# Reshaping a minibinder against a histidine phosphatase family protein

The surface this binder covers is a stretch of helices and loops, mixing aromatic and charged side chains, on a histidine phosphatase family protein from Pseudomonadota. Nothing here has been made or assayed, so every structure and binding effect is a prediction.

Target sequence: MSEKPTEEENPVTEYNLRAQSKKEPLKSEDSDAVRLIPKPLPLTIDLLRHGQVATPSLFSAPFEEPLGMEGWKQLTVATQGSEWDVIIAPPIRRCHDFARLLAQRLDCEFVVDKRFCELDFGEWIGLSQREIIARDPELLKQYYFQPRRFYAPGGESMDDFTTRVNQGWDDLLATYAEKRVLILTHSGVVRALLGKALDLLYQKTLRFEVGYARFTRFSVYPDGEVVLTGHGLPSLPESENL

Starting binder, 69 residues: MSRDEQEDVVFALFLDAVETTGTDDSDVVYDAMLRALRRYRDDNDVDDDDYEEMLALARMIHRYPDIFQ

Backbone model:
């Protein structure tokens, strides 16, 4: 099949400025040459939370917990009709399994990056809420009400979590330009990147609802400006025009 | 009430709701928490502002497990 067309952004870019480009005309006909300079496309980054897991209701699902049947349906519906140049997922089954098959179907680049794994809950992984209450009730209170200070025994701090997620994002921005990138990941990662992009403390990002198989879309421009263009989307809008 | 006192009360009511309902169903536990919080408000003359803050804390407990999945 032929290569799919690339989206193009028009109204909010520097190309819509009264002045055409920084390449100022040296002669009267130089304005034609300026008009021919192509407008750079943004890097489009879509964050997608995985679908529902097979065995819900654990506090933190084991790393090997697969995507459930409902989760597969949710992701299939959400991604139907959309295309990406690069698909990124952590090596966690509930993200990786669908992302790998989607990349194969679209014949696009597939990247595994563990920096987009969810917060590591250490010894709490695979426990029910009641088991955590029996073991660590004061830590559970801290988790709910003071999450910035929390980490589970043998787990990851919030600072280490956001640091690795931010490094993954920064490397992505340094690696790709004018591409459509999908990161199929977890809700905590979506919140961390919302905080990074919008300069919000992590606690403020808890006000964003991040549903199963919902998109958060960013446009990243060559000057480094990041624009949130959608959040909580059940599917992505069609390309505007060519 | 201080924020710490609000947190301590809401968390204690949560632990009691988990114990008394005997279920993993987060909606059932949450409903039990809300009933216990209303009783606590009435028994202790909690003012409207404190009660609204404590309702927000109860909602955090109800929603927060979904935040990291």
């Amino acid at each position: 099949m032929s290569e799919k067309p690339t989206e193009e952004e028009n109204p909010v870019t520097e190309y819509n400025l009264r002045a055409q480009s920084k390449k100022e005309p040296l002669k009267s006909e130089d304005s034609d040459a300026v008009r021919l300079i192509p407008k750079p496309l943004p890097l489009t980054i879509d964050l997608l939370r995985h679908g529902q897991v097979a065995t819900p209701s654990l506090f933190s699902a084991p790393f090997e917990e697969p995507l459930g049947m409902e989760g597969w349906k949710q992701l299939t519906v959400a991604t139907q009709g959309s295309e990406w140049d690069v698909i990124i997922a952590p090596p966690i089954r509930r993200c990786h399994d669908f992302a790998r098959l989607l990349a194969q179907r679209l014949d696009c680049e597939f990247v595994v990056d563990k920096r987009f794994c969810e917060l590591d809950f250490g010894e709490w992984i695979g426990l029910s809420q009641r088991e955590i209450i029996a073991r660590d009730p004061e830590l559970l209170k801290q988790y709910y009400f003071q999450p910035r200070r929390f980490y589970a025994p043998g787990g990851e701090s919030m600072d280490d979590f956001t640091t690795r997620v931010n490094q993954g994002w920064d490397d992505l921005l340094a690696t790709y330009a004018e591409k459509r990138v999908l990161i199929l990941t977890h809700s905590g990662v979506v919140r961390a990147l919302l905080g990074k992009a919008l300069d919000l403390l992590y606690q403020k990002t808890l006000r964003f609802e991040v549903g199963y198989a919902r998109f958060t879309r960013f446009s990243v421009y060559p000057d480094g400006e990041v624009v949130l263009t959608g959040h909580g989307l059940p599917s992505l809008p069609e390309s505007e025009n060519l | 009430m201080s924020r710490d006192e609000q947190e301590d009360v809401v968390f204690a009511l949560f632990l009691d709701a988990v114990e008394t309902t005997g279920t993993d169903d987060s909606d059932v536990v949450y409903d039990a928490m809300l009933r216990a919080l209303r009783r606590y408000r009435d028994d202790n003359d909690v003012d409207d502002d404190d009660y609204e803050e404590m309702l927000a804390l109860a909602r955090m407990i109800h929603r927060y497990p979904d935040i990291f999945q």

Each round mutates the baseline, the best design so far. Mutated positions always belong to the binder, and the residues they touch belong to the target.

## Round 1

The mutations are F to H at position 14, I to V at 61, P to M at 65 and I to A at 67. F14 rests against Q129, I133 and Y144, I61 against Y144 and F145, and I67 against R191 and L206; P65 only grazes Q129.

The modelled interaction gets stronger, and this design becomes the baseline. H14 hydrogen-bonds to Y144, M65 packs against the same ring, and V61 keeps both aromatic partners. A67 gives up its packing but retains backbone hydrogen bonds to S187 and R191. Better engagement of Y144 may explain the gain, though no mutation is isolated.

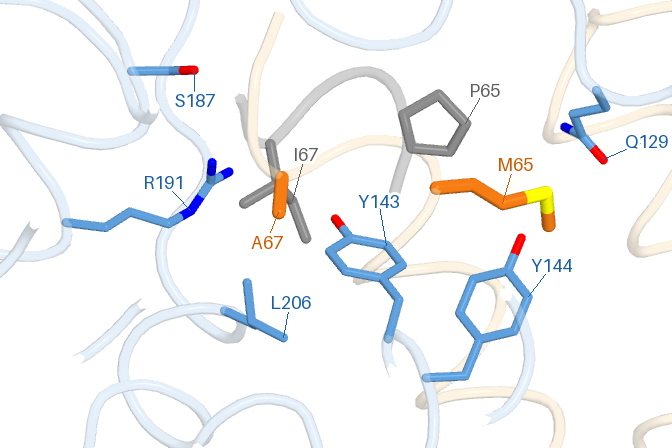
I67A and P65M near Q129, Y144, S187 and R191, with old side chains gray, new ones orange and target residues blue. Each close-up shows one of several predicted models, with close polar atoms joined by dashes; the text counts only contacts that most of the models share.

## Round 2

This round changes E to L at position 7, D to Q at 8, V to F at 61 and A to D at 67. E7 and V61 touch F145, D8 forms a salt bridge with K141, and A67 binds through its backbone.

The modelled interaction gets much weaker. D67 gains a salt bridge with R191, but the binder shifts, and both F61 and the binder's H14 lose Y144. The larger side chain at 61 may be hard to accommodate.

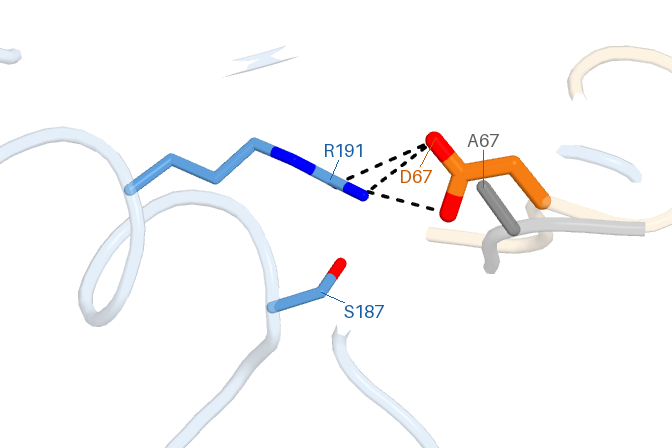
A67D beside S187 and R191, with the old binder laid onto the new pose.

## Round 3

Next come M to F at position 60 and F to K at 68. M60 touches F145, while F68 fills a pocket that includes L119, F121, Y143, M158, F161 and Y202.

The result is a weaker modelled interaction. F60 adds packing against Y144 and L206, but K68 touches only F59. A charged chain is probably a poor substitute for a ring in this largely hydrophobic pocket.

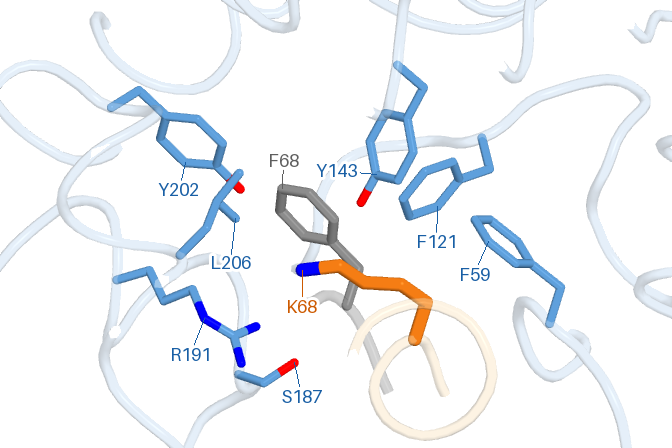
F68K with F59, F121, Y143 and Y202.

## Round 4

The mutations are E to Y at position 7, D to E at 8, L to F at 15 and E to H at 19. E7 lies on F145 and L15 on I133; D8 and E19 pair with K141 and R130, respectively.

The modelled interaction weakens sharply. Y7 and E8 keep their partners, while H19 has no steady contact. F15 reaches P137 and K141 as the binder's F11 loses P137, hinting at crowding between the rings.

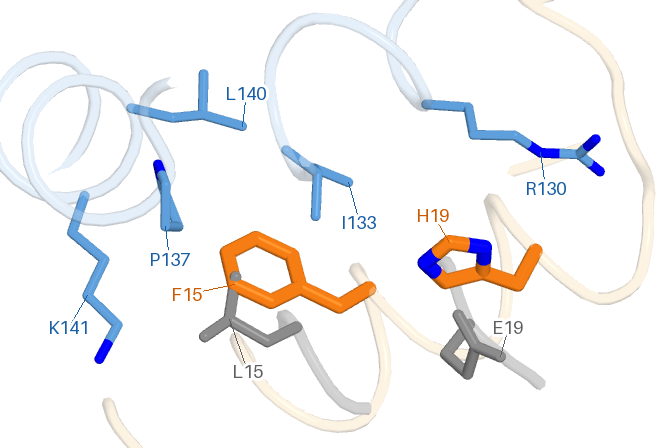
L15F and E19H near R130, I133, P137 and K141.

## Round 5

Here F changes to S at position 11, and V to A at 61. F11 spans P137, L140, K141, Y144 and F145, and V61 shares the last two.

The modelled interaction gets weaker. S11 scarcely reaches the target, A61 loses F145, and the binder's H14 loses its hydrogen bond. Shrinking both side chains probably leaves this patch underpacked.

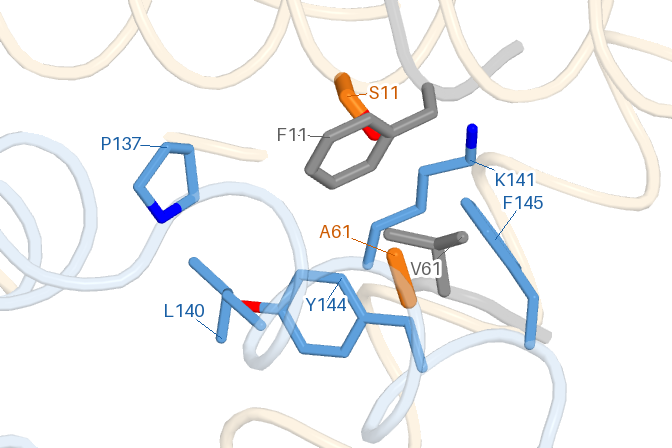
F11S and V61A facing L140, K141, Y144 and F145.

## Round 6

This round tries F to Y at position 11, V to K at 29, M to F at 60 and F to Y at 68. F11 covers the patch around L140, V29 brushes Q129, M60 touches F145, and F68 occupies its pocket.

Again the modelled interaction is weaker. Y11 hydrogen-bonds to the target backbone, K29 to Q129 and Y68 to Y202. However, F60 loses F145, and Y68 loses L119, M158 and F161. The new polar contacts may not repay the lost packing.

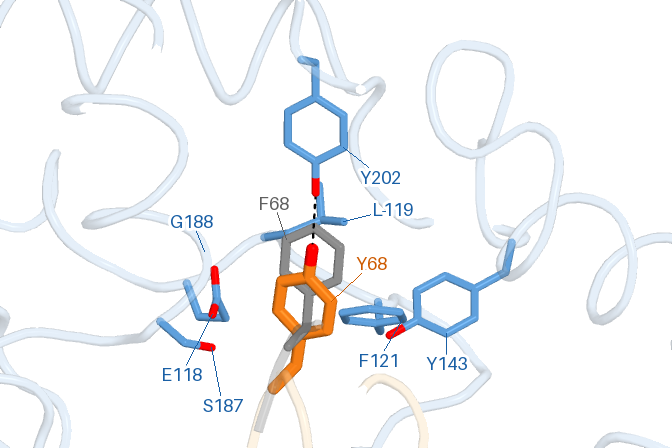
Y68 replacing F68 among L119, F121, Y143 and Y202.

## Round 7

The mutations are F to Y at position 11, E to Q at 19, D to V at 24 and Q to A at 69. F11 packs around L140, E19 pairs with R130, D24 contacts S128 and Q129, and Q69 hydrogen-bonds to R49, L58 and S187.

The modelled interaction is essentially unchanged, so the baseline stays. Y11 keeps its packing and adds hydrogen bonds to the backbone of P137 and K141. Q19 and V24 largely disengage, and A69 holds only R49. Either the lost contacts matter little or Y11 compensates.

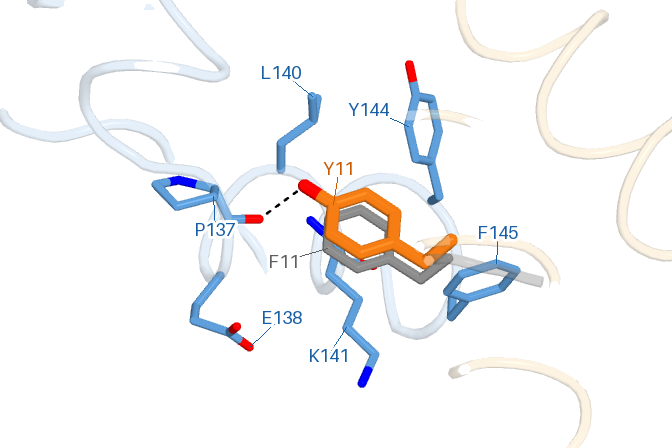
F11Y against P137, L140, K141 and Y144.

## Round 8

Two rings are replaced: F to I at position 11 and F to P at 68. The first covers the patch from P137 to F145, and the second sits in the pocket containing F121 and M158.

This pair weakens the modelled interaction. I11 misses P137 and L140, and P68 touches only F59 and F121. Both probably lack the reach of phenylalanine.

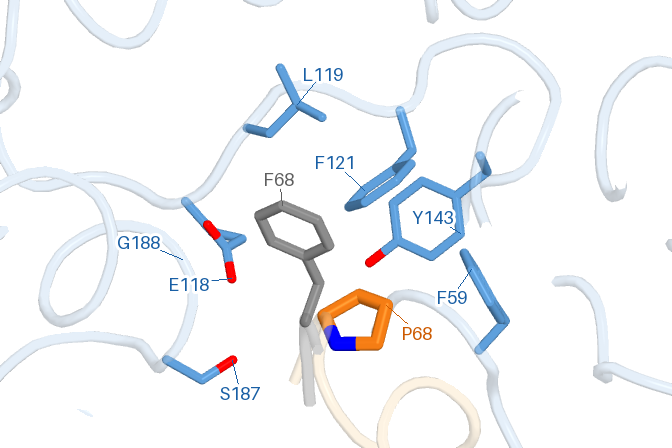
F68P with F59, L119, F121 and Y143.

## Round 9

Now M changes to Q at position 60, and D to N at 66. M60 packs against F145, and D66 makes only glancing contact with R191.

The modelled interaction gets stronger, making this the new baseline. Q60 hydrogen-bonds to the backbone of Y144, and the backbone of N66 bonds to R191. Glutamine offers roughly methionine's length with a polar tip, which may suit an exposed backbone group. Either mutation could be responsible.

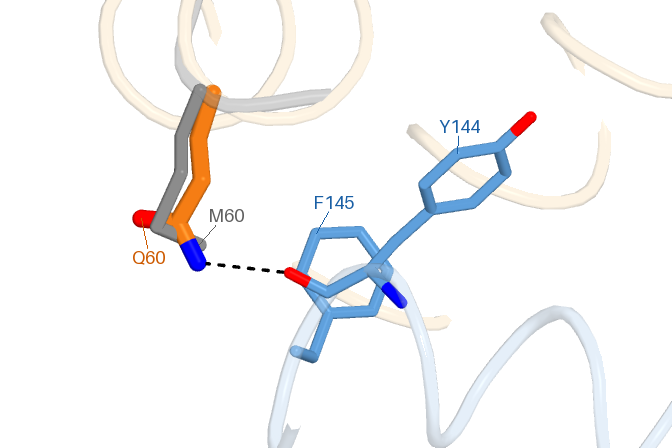
M60Q beside Y144 and F145.

## Round 10

The mutations are E to D at position 7, E to W at 19, Q to N at 60 and V to F at 61. E7 touches F145, E19 pairs with R130, Q60 bonds to Y144, and V61 packs against Y144 and F145.

A much weaker modelled interaction results. W19 trades the salt bridge for packing, and N60, apparently too short, loses its hydrogen bond. F61 keeps its partners, but the binder's V10 loses F145 and its F11 loses P137 and Y144, again suggesting crowding.

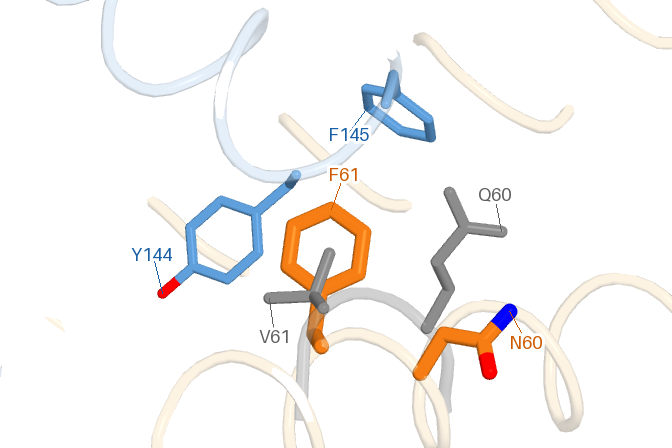
V61F and Q60N next to Y144 and F145.

## Round 11

This round changes E to M at position 7 and Y to W at 64. E7 touches F145, while Y64 lies against Y143, Y144, P147 and L206.

The modelled interaction stays about level, and the baseline is kept. M7 still touches F145, and W64 extends to Y202 and Q203. There seems to be room for a larger ring, with no evident benefit.

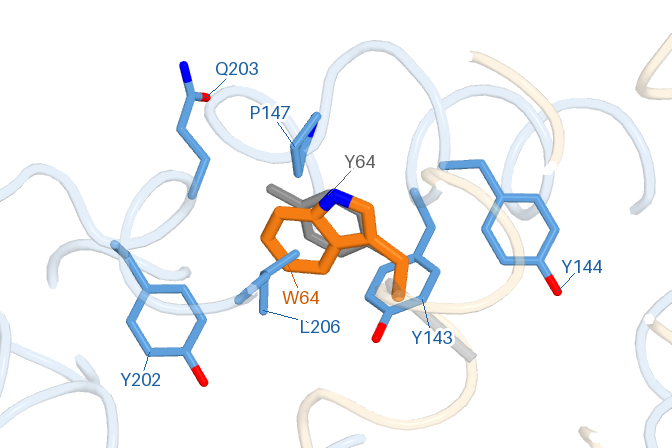
Y64W among Y143, P147, Y202, Q203 and L206.

## Round 12

The mutations are E to G at position 7, F to L at 11, D to N at 24 and V to W at 61. E7, F11 and V61 all touch F145, while D24 contacts S57, S128 and Q129.

The modelled interaction becomes far weaker. N24 keeps its hydrogen bonds, but G7 hardly touches the target and L11 loses F145. W61 also leaves F145, reaching toward F59 and W124. Stripping the packing from around F145 is a likely cause.

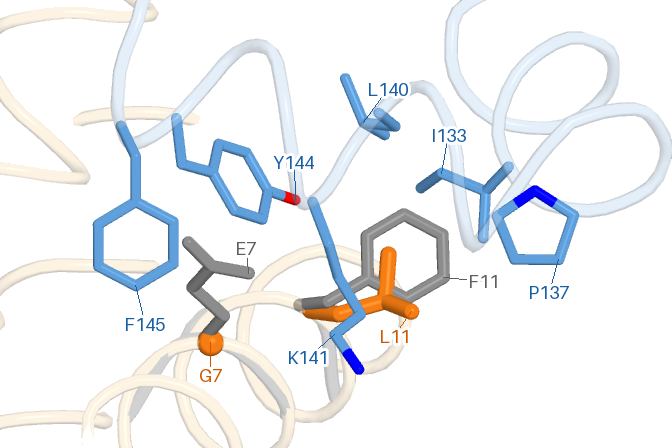
F11L and E7G near L140, Y144 and F145, with the old binder laid onto the new pose.

## Round 13

Next are E to R at position 7, Y to R at 64, M to I at 65 and A to V at 67. E7 touches F145, Y64 and M65 both meet Y144, and A67 bonds to S187 and R191.

The modelled interaction weakens greatly. The mutated positions keep their partners, and V67 even adds packing, so the contacts do not explain the size of the drop. Added arginines might be unwelcome on a surface bearing K141, R191 and R207.

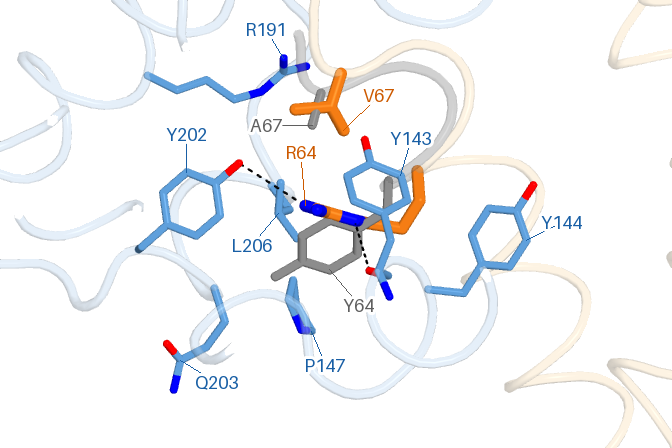
Y64R and A67V near Y143, Y144, R191 and L206.

## Round 14

The mutations are E to R at position 19, V to S at 61, A to G at 67 and Q to N at 69. E19 pairs with R130, V61 packs against Y144 and F145, A67 bonds to S187 and R191, and Q69 to R49, E118 and S187.

The modelled interaction gets weaker. R19 loses the salt bridge, and N69 exchanges E118 and S187 for H50 and L58. S61 and G67 keep their contacts. The binder's F68 loses F161, perhaps because the altered tail seats it less well.

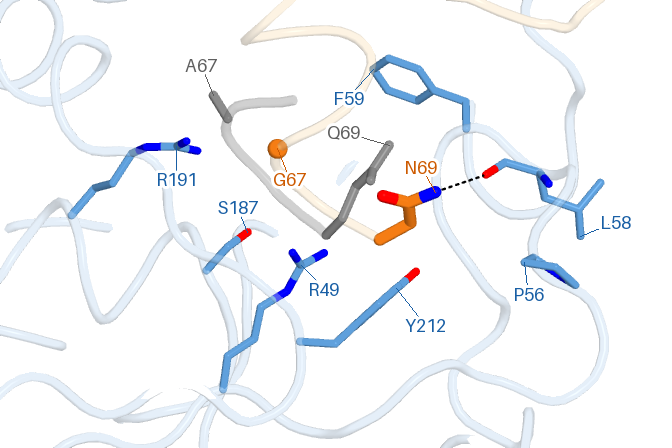
Q69N and A67G near R49, L58, S187 and R191.

## Round 15

This round changes E to A at position 7, H to F at 14, Q to A at 60 and N to D at 66. E7 touches F145, H14 and Q60 hydrogen-bond to Y144, and N66 to R191.

The modelled interaction is much weaker. A7 still meets F145 and F14 packs against I133 and Y144, but A60 and D66 have no steady partner. Losing the hydrogen bonds gained in rounds 1 and 9 probably contributes.

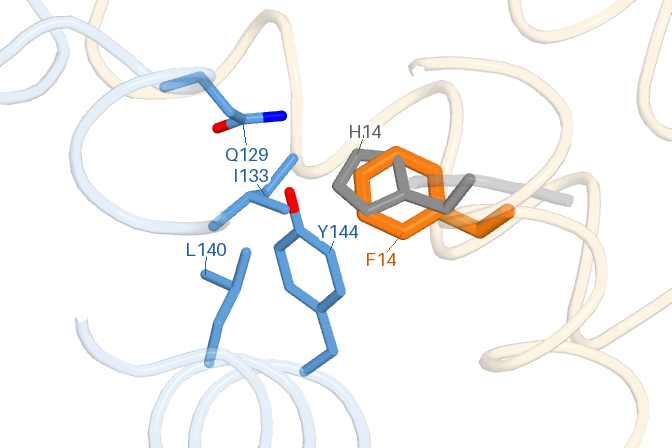
H14F with Q129, I133, L140 and Y144.

## The resulting design

The best design is that of round 9, which also carries the round 1 mutations and has a stronger modelled interaction than the start.

Final binder: MSRDEQEDVVFALHLDAVETTGTDDSDVVYDAMLRALRRYRDDNDVDDDDYEEMLALARQVHRYMNAFQ

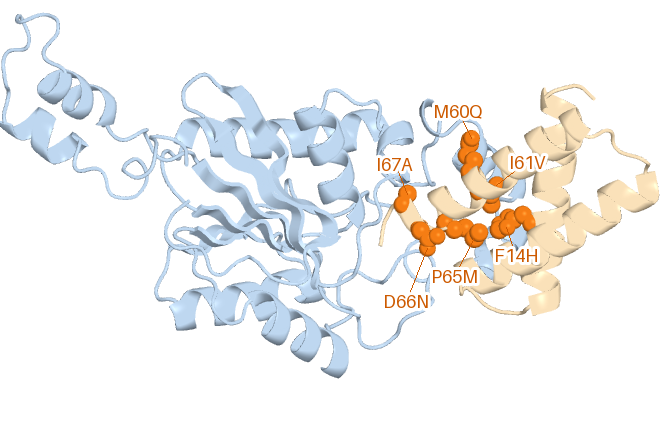
The final complex, with the target pale blue, the binder pale orange and side chains that differ from the start as orange spheres.

## What this target wants

The predictions favor aromatic anchors on the binder: F68 in the hydrophobic pocket, F or Y at position 11, and Y or W at 64. Around the target's Y144 and F145, they favor a compact hydrophobic V61, packing from M65, and hydrogen bonds from H14 and Q60. The binder's A67 and N66 hold the target's R191 through their backbones, while the salt bridge from its E19 appears less essential.

Designs fare worse in the predictions with large rings or very small side chains at 61, nonaromatic residues at 11, or any tested replacement of F68. Because mutations always came in groups, these preferences are inferences, and extra contacts alone do not guarantee stronger predicted binding.